# Mutating a nanobody against a fungal carrier domain

The target was the carrier domain of nonribosomal peptide synthetase 7 from Gibberella zeae: VPQTRIGKKLQQLWAEVLSVKVDSIGSQDHFTRLGGDSLAAMKLVASARQVGLELSVTSIFTYPVLEDCARILEADQ

The starting nanobody, numbered sequentially along its chain, was: QVQLQESGGGLVQAGGSLRLSCAASGSTISEYITTWYRQAPGKQREWVATMLSTGVLFYASSVEGRFTLSRDNAKNTVYLQMNSLKPEDTAVYYCNLLKGLVQYWGQGTQVTVSS

All structures and binding effects described here were predicted by computation rather than measured.

## T50L

The first mutation, T50L in CDR2, had a strongly negative predicted effect relative to the starting design. The binder's T50 had donated a hydrogen bond to the backbone of target Q50 and rested against target Q50 and V51. Leucine is bulkier and has no hydroxyl to make that bond, which may be why the variant could not be placed reliably on the target.

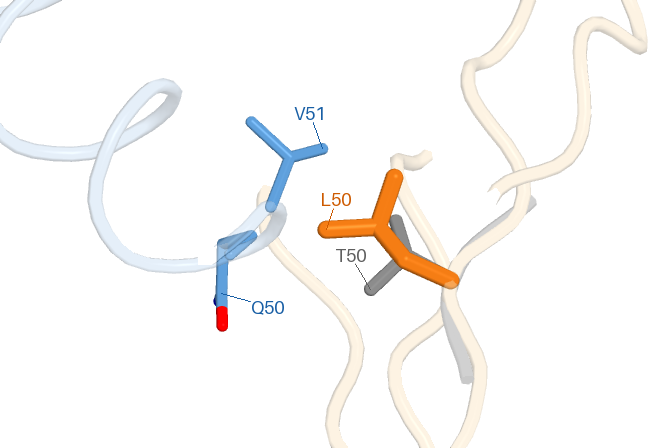
T50L is overlaid on the earlier pose, with the old side chain in gray, the new one in orange and target Q50 and V51 in blue. Each close-up shows one of several predicted models, with close polar atoms joined by dashes; the discussion ignores those that don't recur across predictions.

## I33D/L98Q

For I33D/L98Q, the predicted effect was also strongly negative. Binder I33 in CDR1 had lain against target E16, S47 and Q50, and binder L98 in CDR3 against target A46 and Q50. No dependable complex emerged. Polar replacements probably packed less well, and target E16 may have repelled the aspartate, but neither mutation was tested alone.

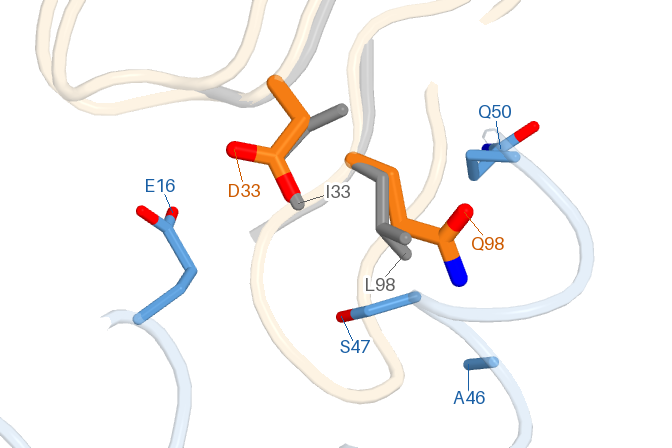
I33D/L98Q is overlaid on the earlier pose beside target E16, A46, S47 and Q50.

## S53K

S53K in CDR2 had a negative predicted effect. The serine had hydrogen-bonded to target E16, whereas the lysine bonded to it through its own backbone and lay against it without forming a salt bridge. Target E16 also exchanged its contact with binder I33 for contact with binder L52. An opposite charge nearby was apparently not enough to help.

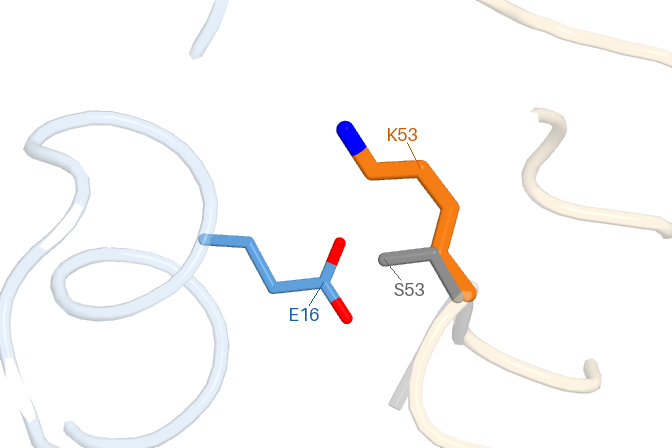
S53K is shown with target E16.

## T35V/G100F

Combining T35V with G100F gave a large negative predicted effect. Binder T35 had hydrogen-bonded to target Q50, and binder G100 had only grazed target K43 and A46. The variant's placement was uncertain. Valine removed a hydroxyl, while phenylalanine added bulk and restricted the CDR3 backbone, so either could have been responsible.

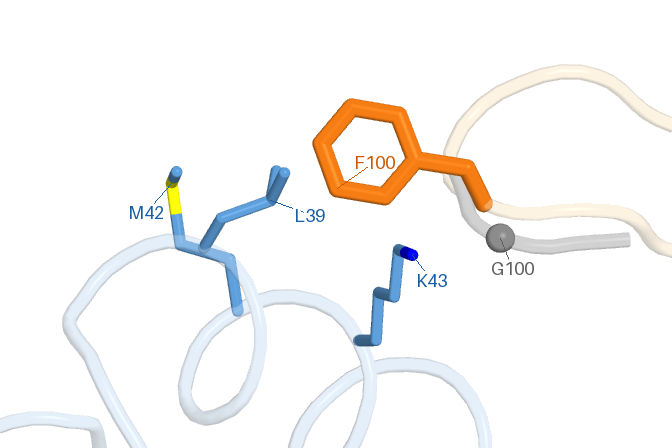
G100F is shown with target L39, M42 and K43.

## Y59D/N96S

The predicted effect of Y59D/N96S was positive. Binder position 59 had no persistent target contact with either side chain. In CDR3, N96 had hydrogen-bonded to target Q50, which the shorter serine scarcely reached. Binder Q103 now bonded to that glutamine instead, and binder W47 gained contact with target G52.

The serine may have made room for a better arrangement around target Q50, although the gain could not be assigned to either mutation. Both were carried forward in the best design so far.

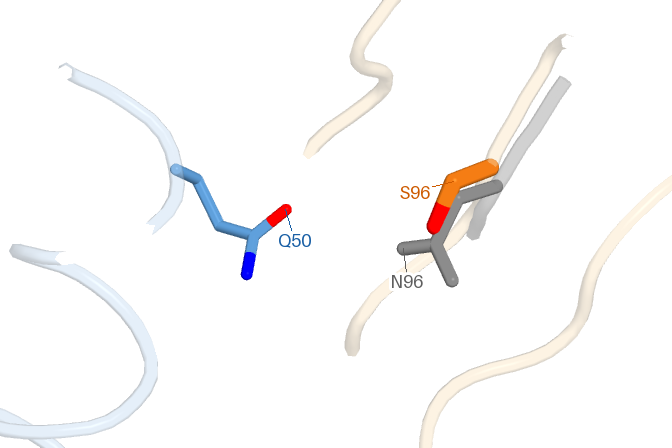
N96S is shown with target Q50.

## L98A/Q103Y

Against this new background, L98A/Q103Y was strongly negative in its predicted effect. Alanine cut away most of the side chain that had covered target A46 and Q50, and tyrosine replaced the glutamine newly bonded to target Q50. Both plausibly disturbed the same small region, though the modelled complex was too uncertain to confirm it.

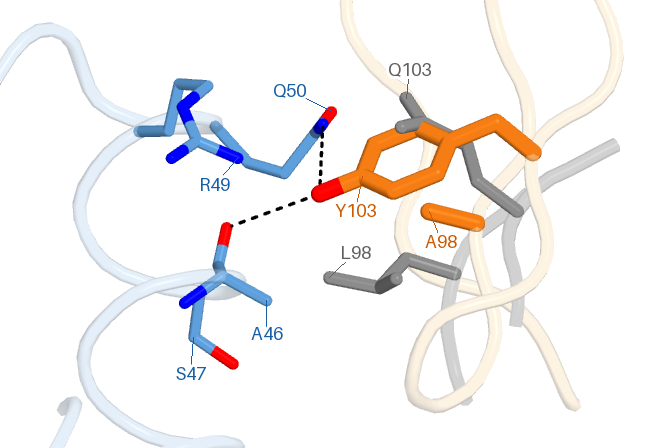
L98A/Q103Y is shown with target A46, S47, R49 and Q50.

## F58D/G100A

A large negative predicted effect followed from F58D/G100A, and no reliable binding arrangement was found. The ring of binder F58 had spanned target K9, Q12 and V51, a surface that a short, charged aspartate would cover poorly. Binder G100 had made little contact, but alanine there could have altered the shape of the loop.

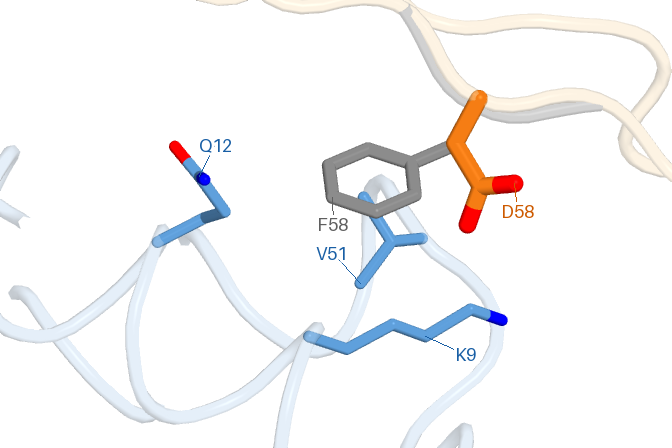
F58D is overlaid on the earlier pose beside target K9, Q12 and V51.

## L52P/L101F

With L52P/L101F, the predicted effect was strongly negative. Binder L52 had touched target Q12, and binder L101 had leaned on target M42 and K43. Proline may have distorted CDR2, or the rigid phenylalanine ring may have fitted poorly against the target helix. There was no trustworthy pose from which to judge.

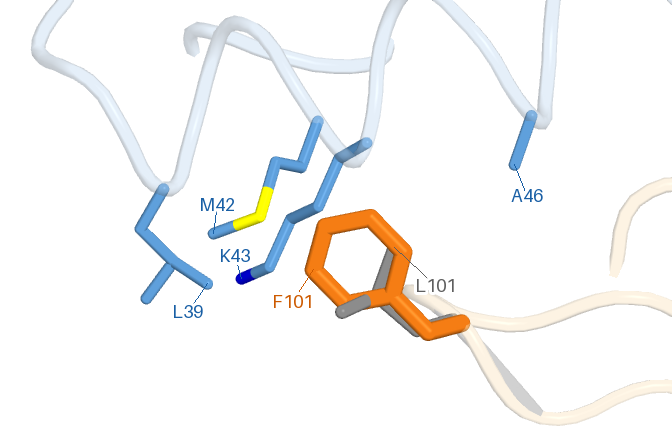
L101F is overlaid on the earlier pose beside target L39, M42, K43 and A46.

## S53G/F58N

S53G/F58N produced a large negative predicted effect and left the nanobody's position unresolved. Glycine removed the hydroxyl that had bonded to target E16, and asparagine removed the aromatic cover over target K9, Q12 and V51. Either loss could have loosened the hold of CDR2.

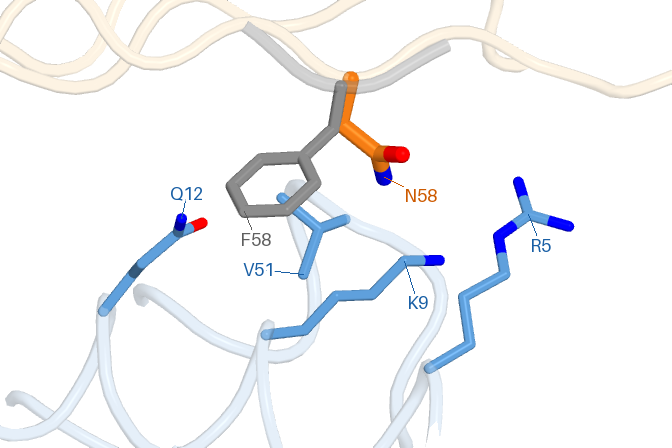
F58N is shown with target R5, K9, Q12 and V51.

## S53R

The predicted effect of S53R was roughly neutral, and the mutation was not kept. Arginine lay along target E16 and formed a salt bridge with it, together with hydrogen bonds involving each residue's backbone. Binder L52 also gained contact with E16, but binder I33 lost contact with target E16 and S47. These changes may have cancelled out, and the salt bridge could explain why arginine was tolerated where lysine had not been.

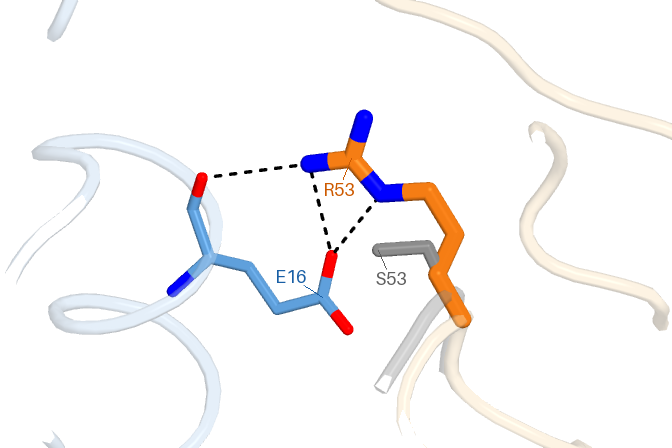
S53R is shown with target E16.

## V56E/F58Q

V56E/F58Q had a strongly negative predicted effect. Binder V56 and F58 had both met target Q12, with the ring extending to target K9 and V51. The variant gave no credible complex. Every polar replacement of binder F58 had now fared badly, suggesting a need for hydrophobic surface there, although each came with another mutation.

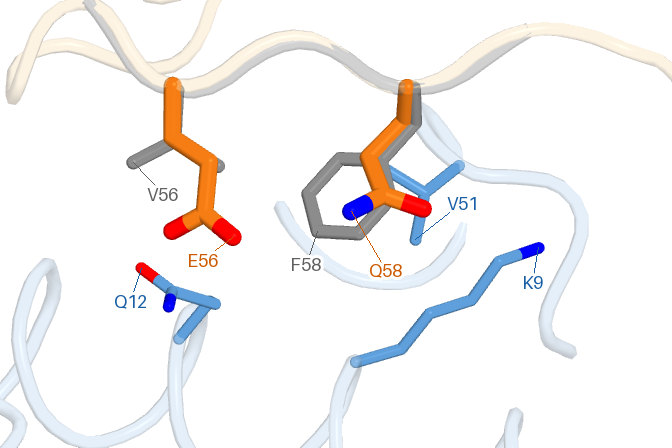
V56E/F58Q is overlaid on the earlier pose beside target K9, Q12 and V51.

## L98R

On its own, L98R caused a large negative predicted effect. Arginine preserved the contacts with target A46 and Q50 and even added a hydrogen bond to the latter. However, binder Q103 lost its bond to target Q50, and binder I33 came away from target S47 and Q50. The long, charged side chain seemed to disrupt its neighbours in a way that its own bond could not repay.

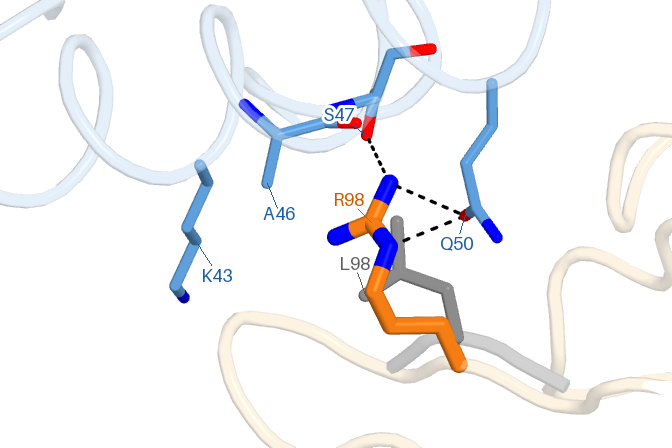
L98R is shown with target K43, A46, S47 and Q50.

## I33V/L52S

The pair I33V/L52S had a strongly negative predicted effect, with no well-defined pose. Valine shortened the side chain that had reached target E16, S47 and Q50, while serine replaced the leucine beside target Q12. The smaller residues may have left gaps, but their separate contributions were unknown.

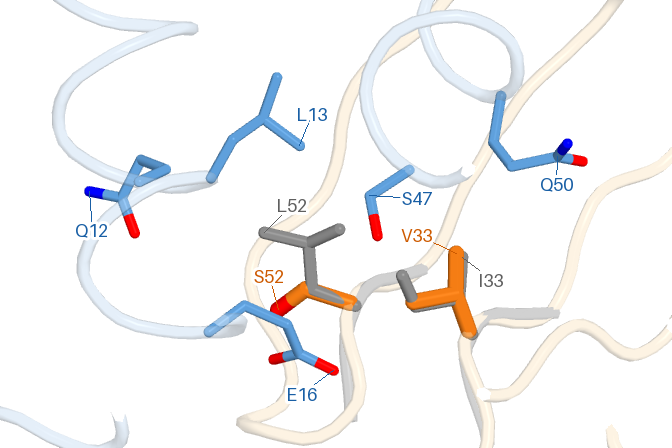
I33V/L52S is overlaid on the earlier pose beside target Q12, L13, E16, S47 and Q50.

## I33M

I33M was essentially neutral in its predicted effect and was not carried forward. Methionine still lay against target S47 and Q50, though no longer against target E16. Another sizeable hydrophobic side chain could apparently do most of the isoleucine's work.

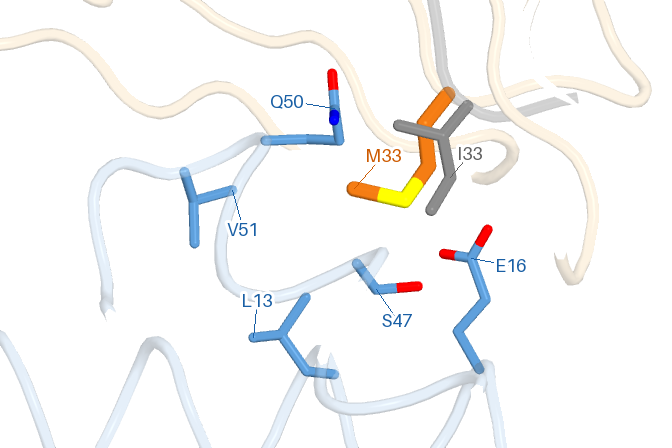
I33M is shown with target L13, E16, S47, Q50 and V51.

## T50Q

For T50Q, the predicted effect was negative. The new glutamine gave up the threonine's contacts with target Q50, stayed against target V51, and hydrogen-bonded to target K9 and the V51 backbone. The nanobody shifted, so that its I33 left target E16, S47 and Q50 for target Q12 and V51, and its Y37 bonded to the backbone of target Q50. Together with T50L, this suggested that longer side chains fitted this position poorly, whether polar or not.

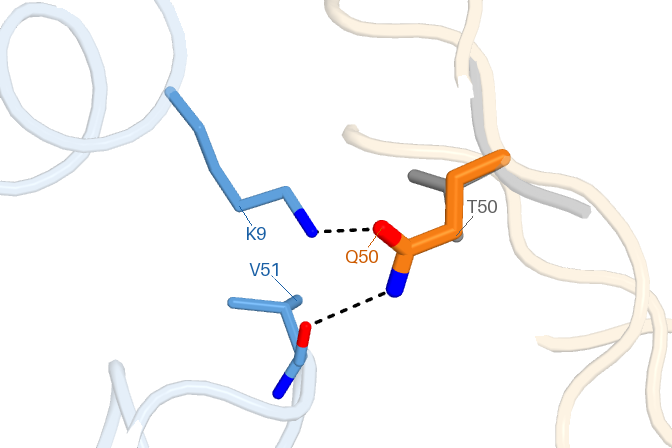
T50Q is shown with target K9 and V51, with the old binder overlaid on the new pose.

## T35S

T35S in CDR1 had a positive predicted effect. Threonine had hydrogen-bonded to target Q50, whereas serine only brushed it, so the contacts did not explain the gain. Removing a methyl group may have eased crowding while keeping the site polar. T35S joined Y59D/N96S in the best design so far.

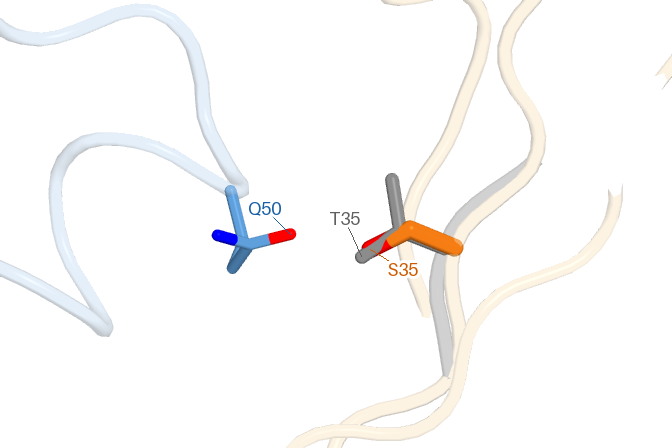
T35S is shown with target Q50.

## S35R/L98D

The predicted effect of S35R/L98D was strongly negative. The nanobody adopted a different pose, in which its R35 touched target V65 and formed a salt bridge with target D68, while its D98 had no lasting target contact. The original site around target A46 and Q50 probably could not accommodate one or both charged residues.

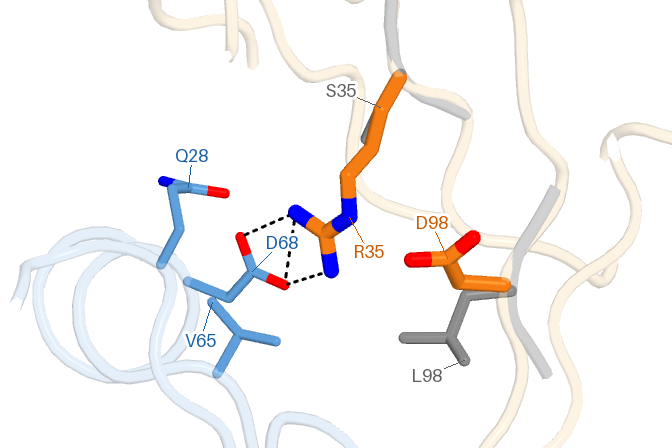
S35R/L98D is shown with target Q28, V65 and D68, with the old binder overlaid on the new pose.

## L52F

L52F brought a large negative predicted effect. Leucine had contacted target Q12, and phenylalanine also reached target L13, E16 and V51. Binder T54 gained a hydrogen bond to target Q12, binder F58 reached target K8, and binder L98 replaced binder I33 against target S47. These mostly added contacts did not account for the result, though the ring may have strained the fit.

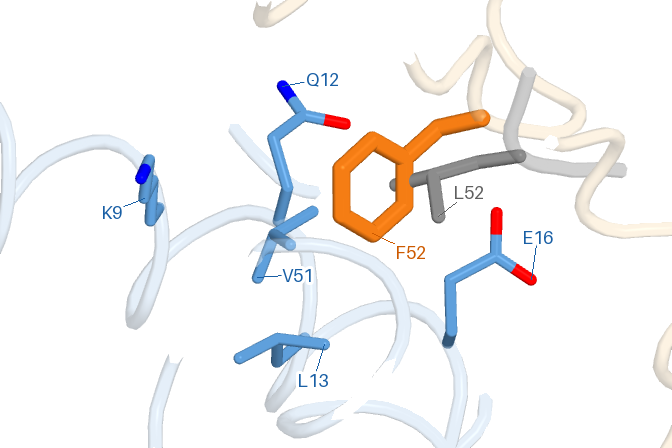
L52F is shown with target K9, Q12, L13, E16 and V51.

## T35S/Y59D/N96S and the target's preferences

The best design overall carried T35S/Y59D/N96S: QVQLQESGGGLVQAGGSLRLSCAASGSTISEYITSWYRQAPGKQREWVATMLSTGVLFDASSVEGRFTLSRDNAKNTVYLQMNSLKPEDTAVYYCSLLKGLVQYWGQGTQVTVSS

Relative to the start, the combined predicted effect was strongly positive, and the interface was modelled with moderate confidence. In this complex, the backbone of binder D59 also hydrogen-bonded to target R5.

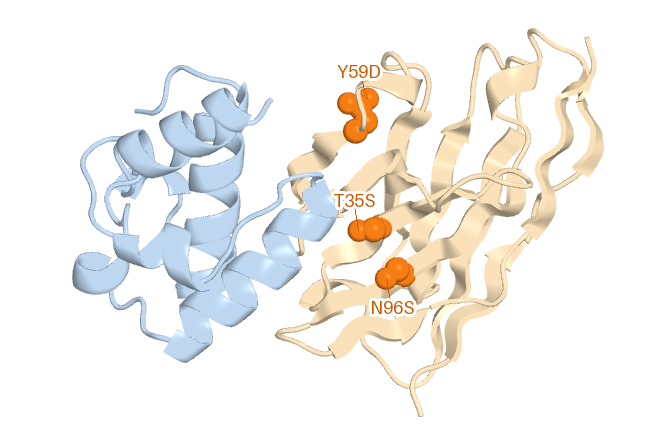
The whole final complex is shown with the target in pale blue, the binder in pale orange and the T35S/Y59D/N96S side chains as orange spheres.

The predictions favored a binder that surrounded Q50 on a largely helical face of the target. Binder Y37 and Q103 hydrogen-bonded to that glutamine, and binder W47 and T50 to its backbone. Hydrophobic side chains at binder positions 33 (isoleucine or methionine) and 98 (leucine) lay alongside it. Small, polar serine was preferred at binder position 35, and possibly at 96.

Further out, the favored design kept its aromatic F58 over target K9, Q12 and V51, its aliphatic L52 and V56 beside target Q12, and its L101 against target M42 and K43. Serine at binder position 53 sufficed for target E16, with arginine about as good.

The predictions argued against longer side chains at binder position 50, phenylalanine at 52, lysine at 53 and arginine at 98. Less directly, the paired mutations warned against making the hydrophobic contact residues small or polar. Added contacts alone were a poor guide, since several designs gained them and still lost predicted binding strength.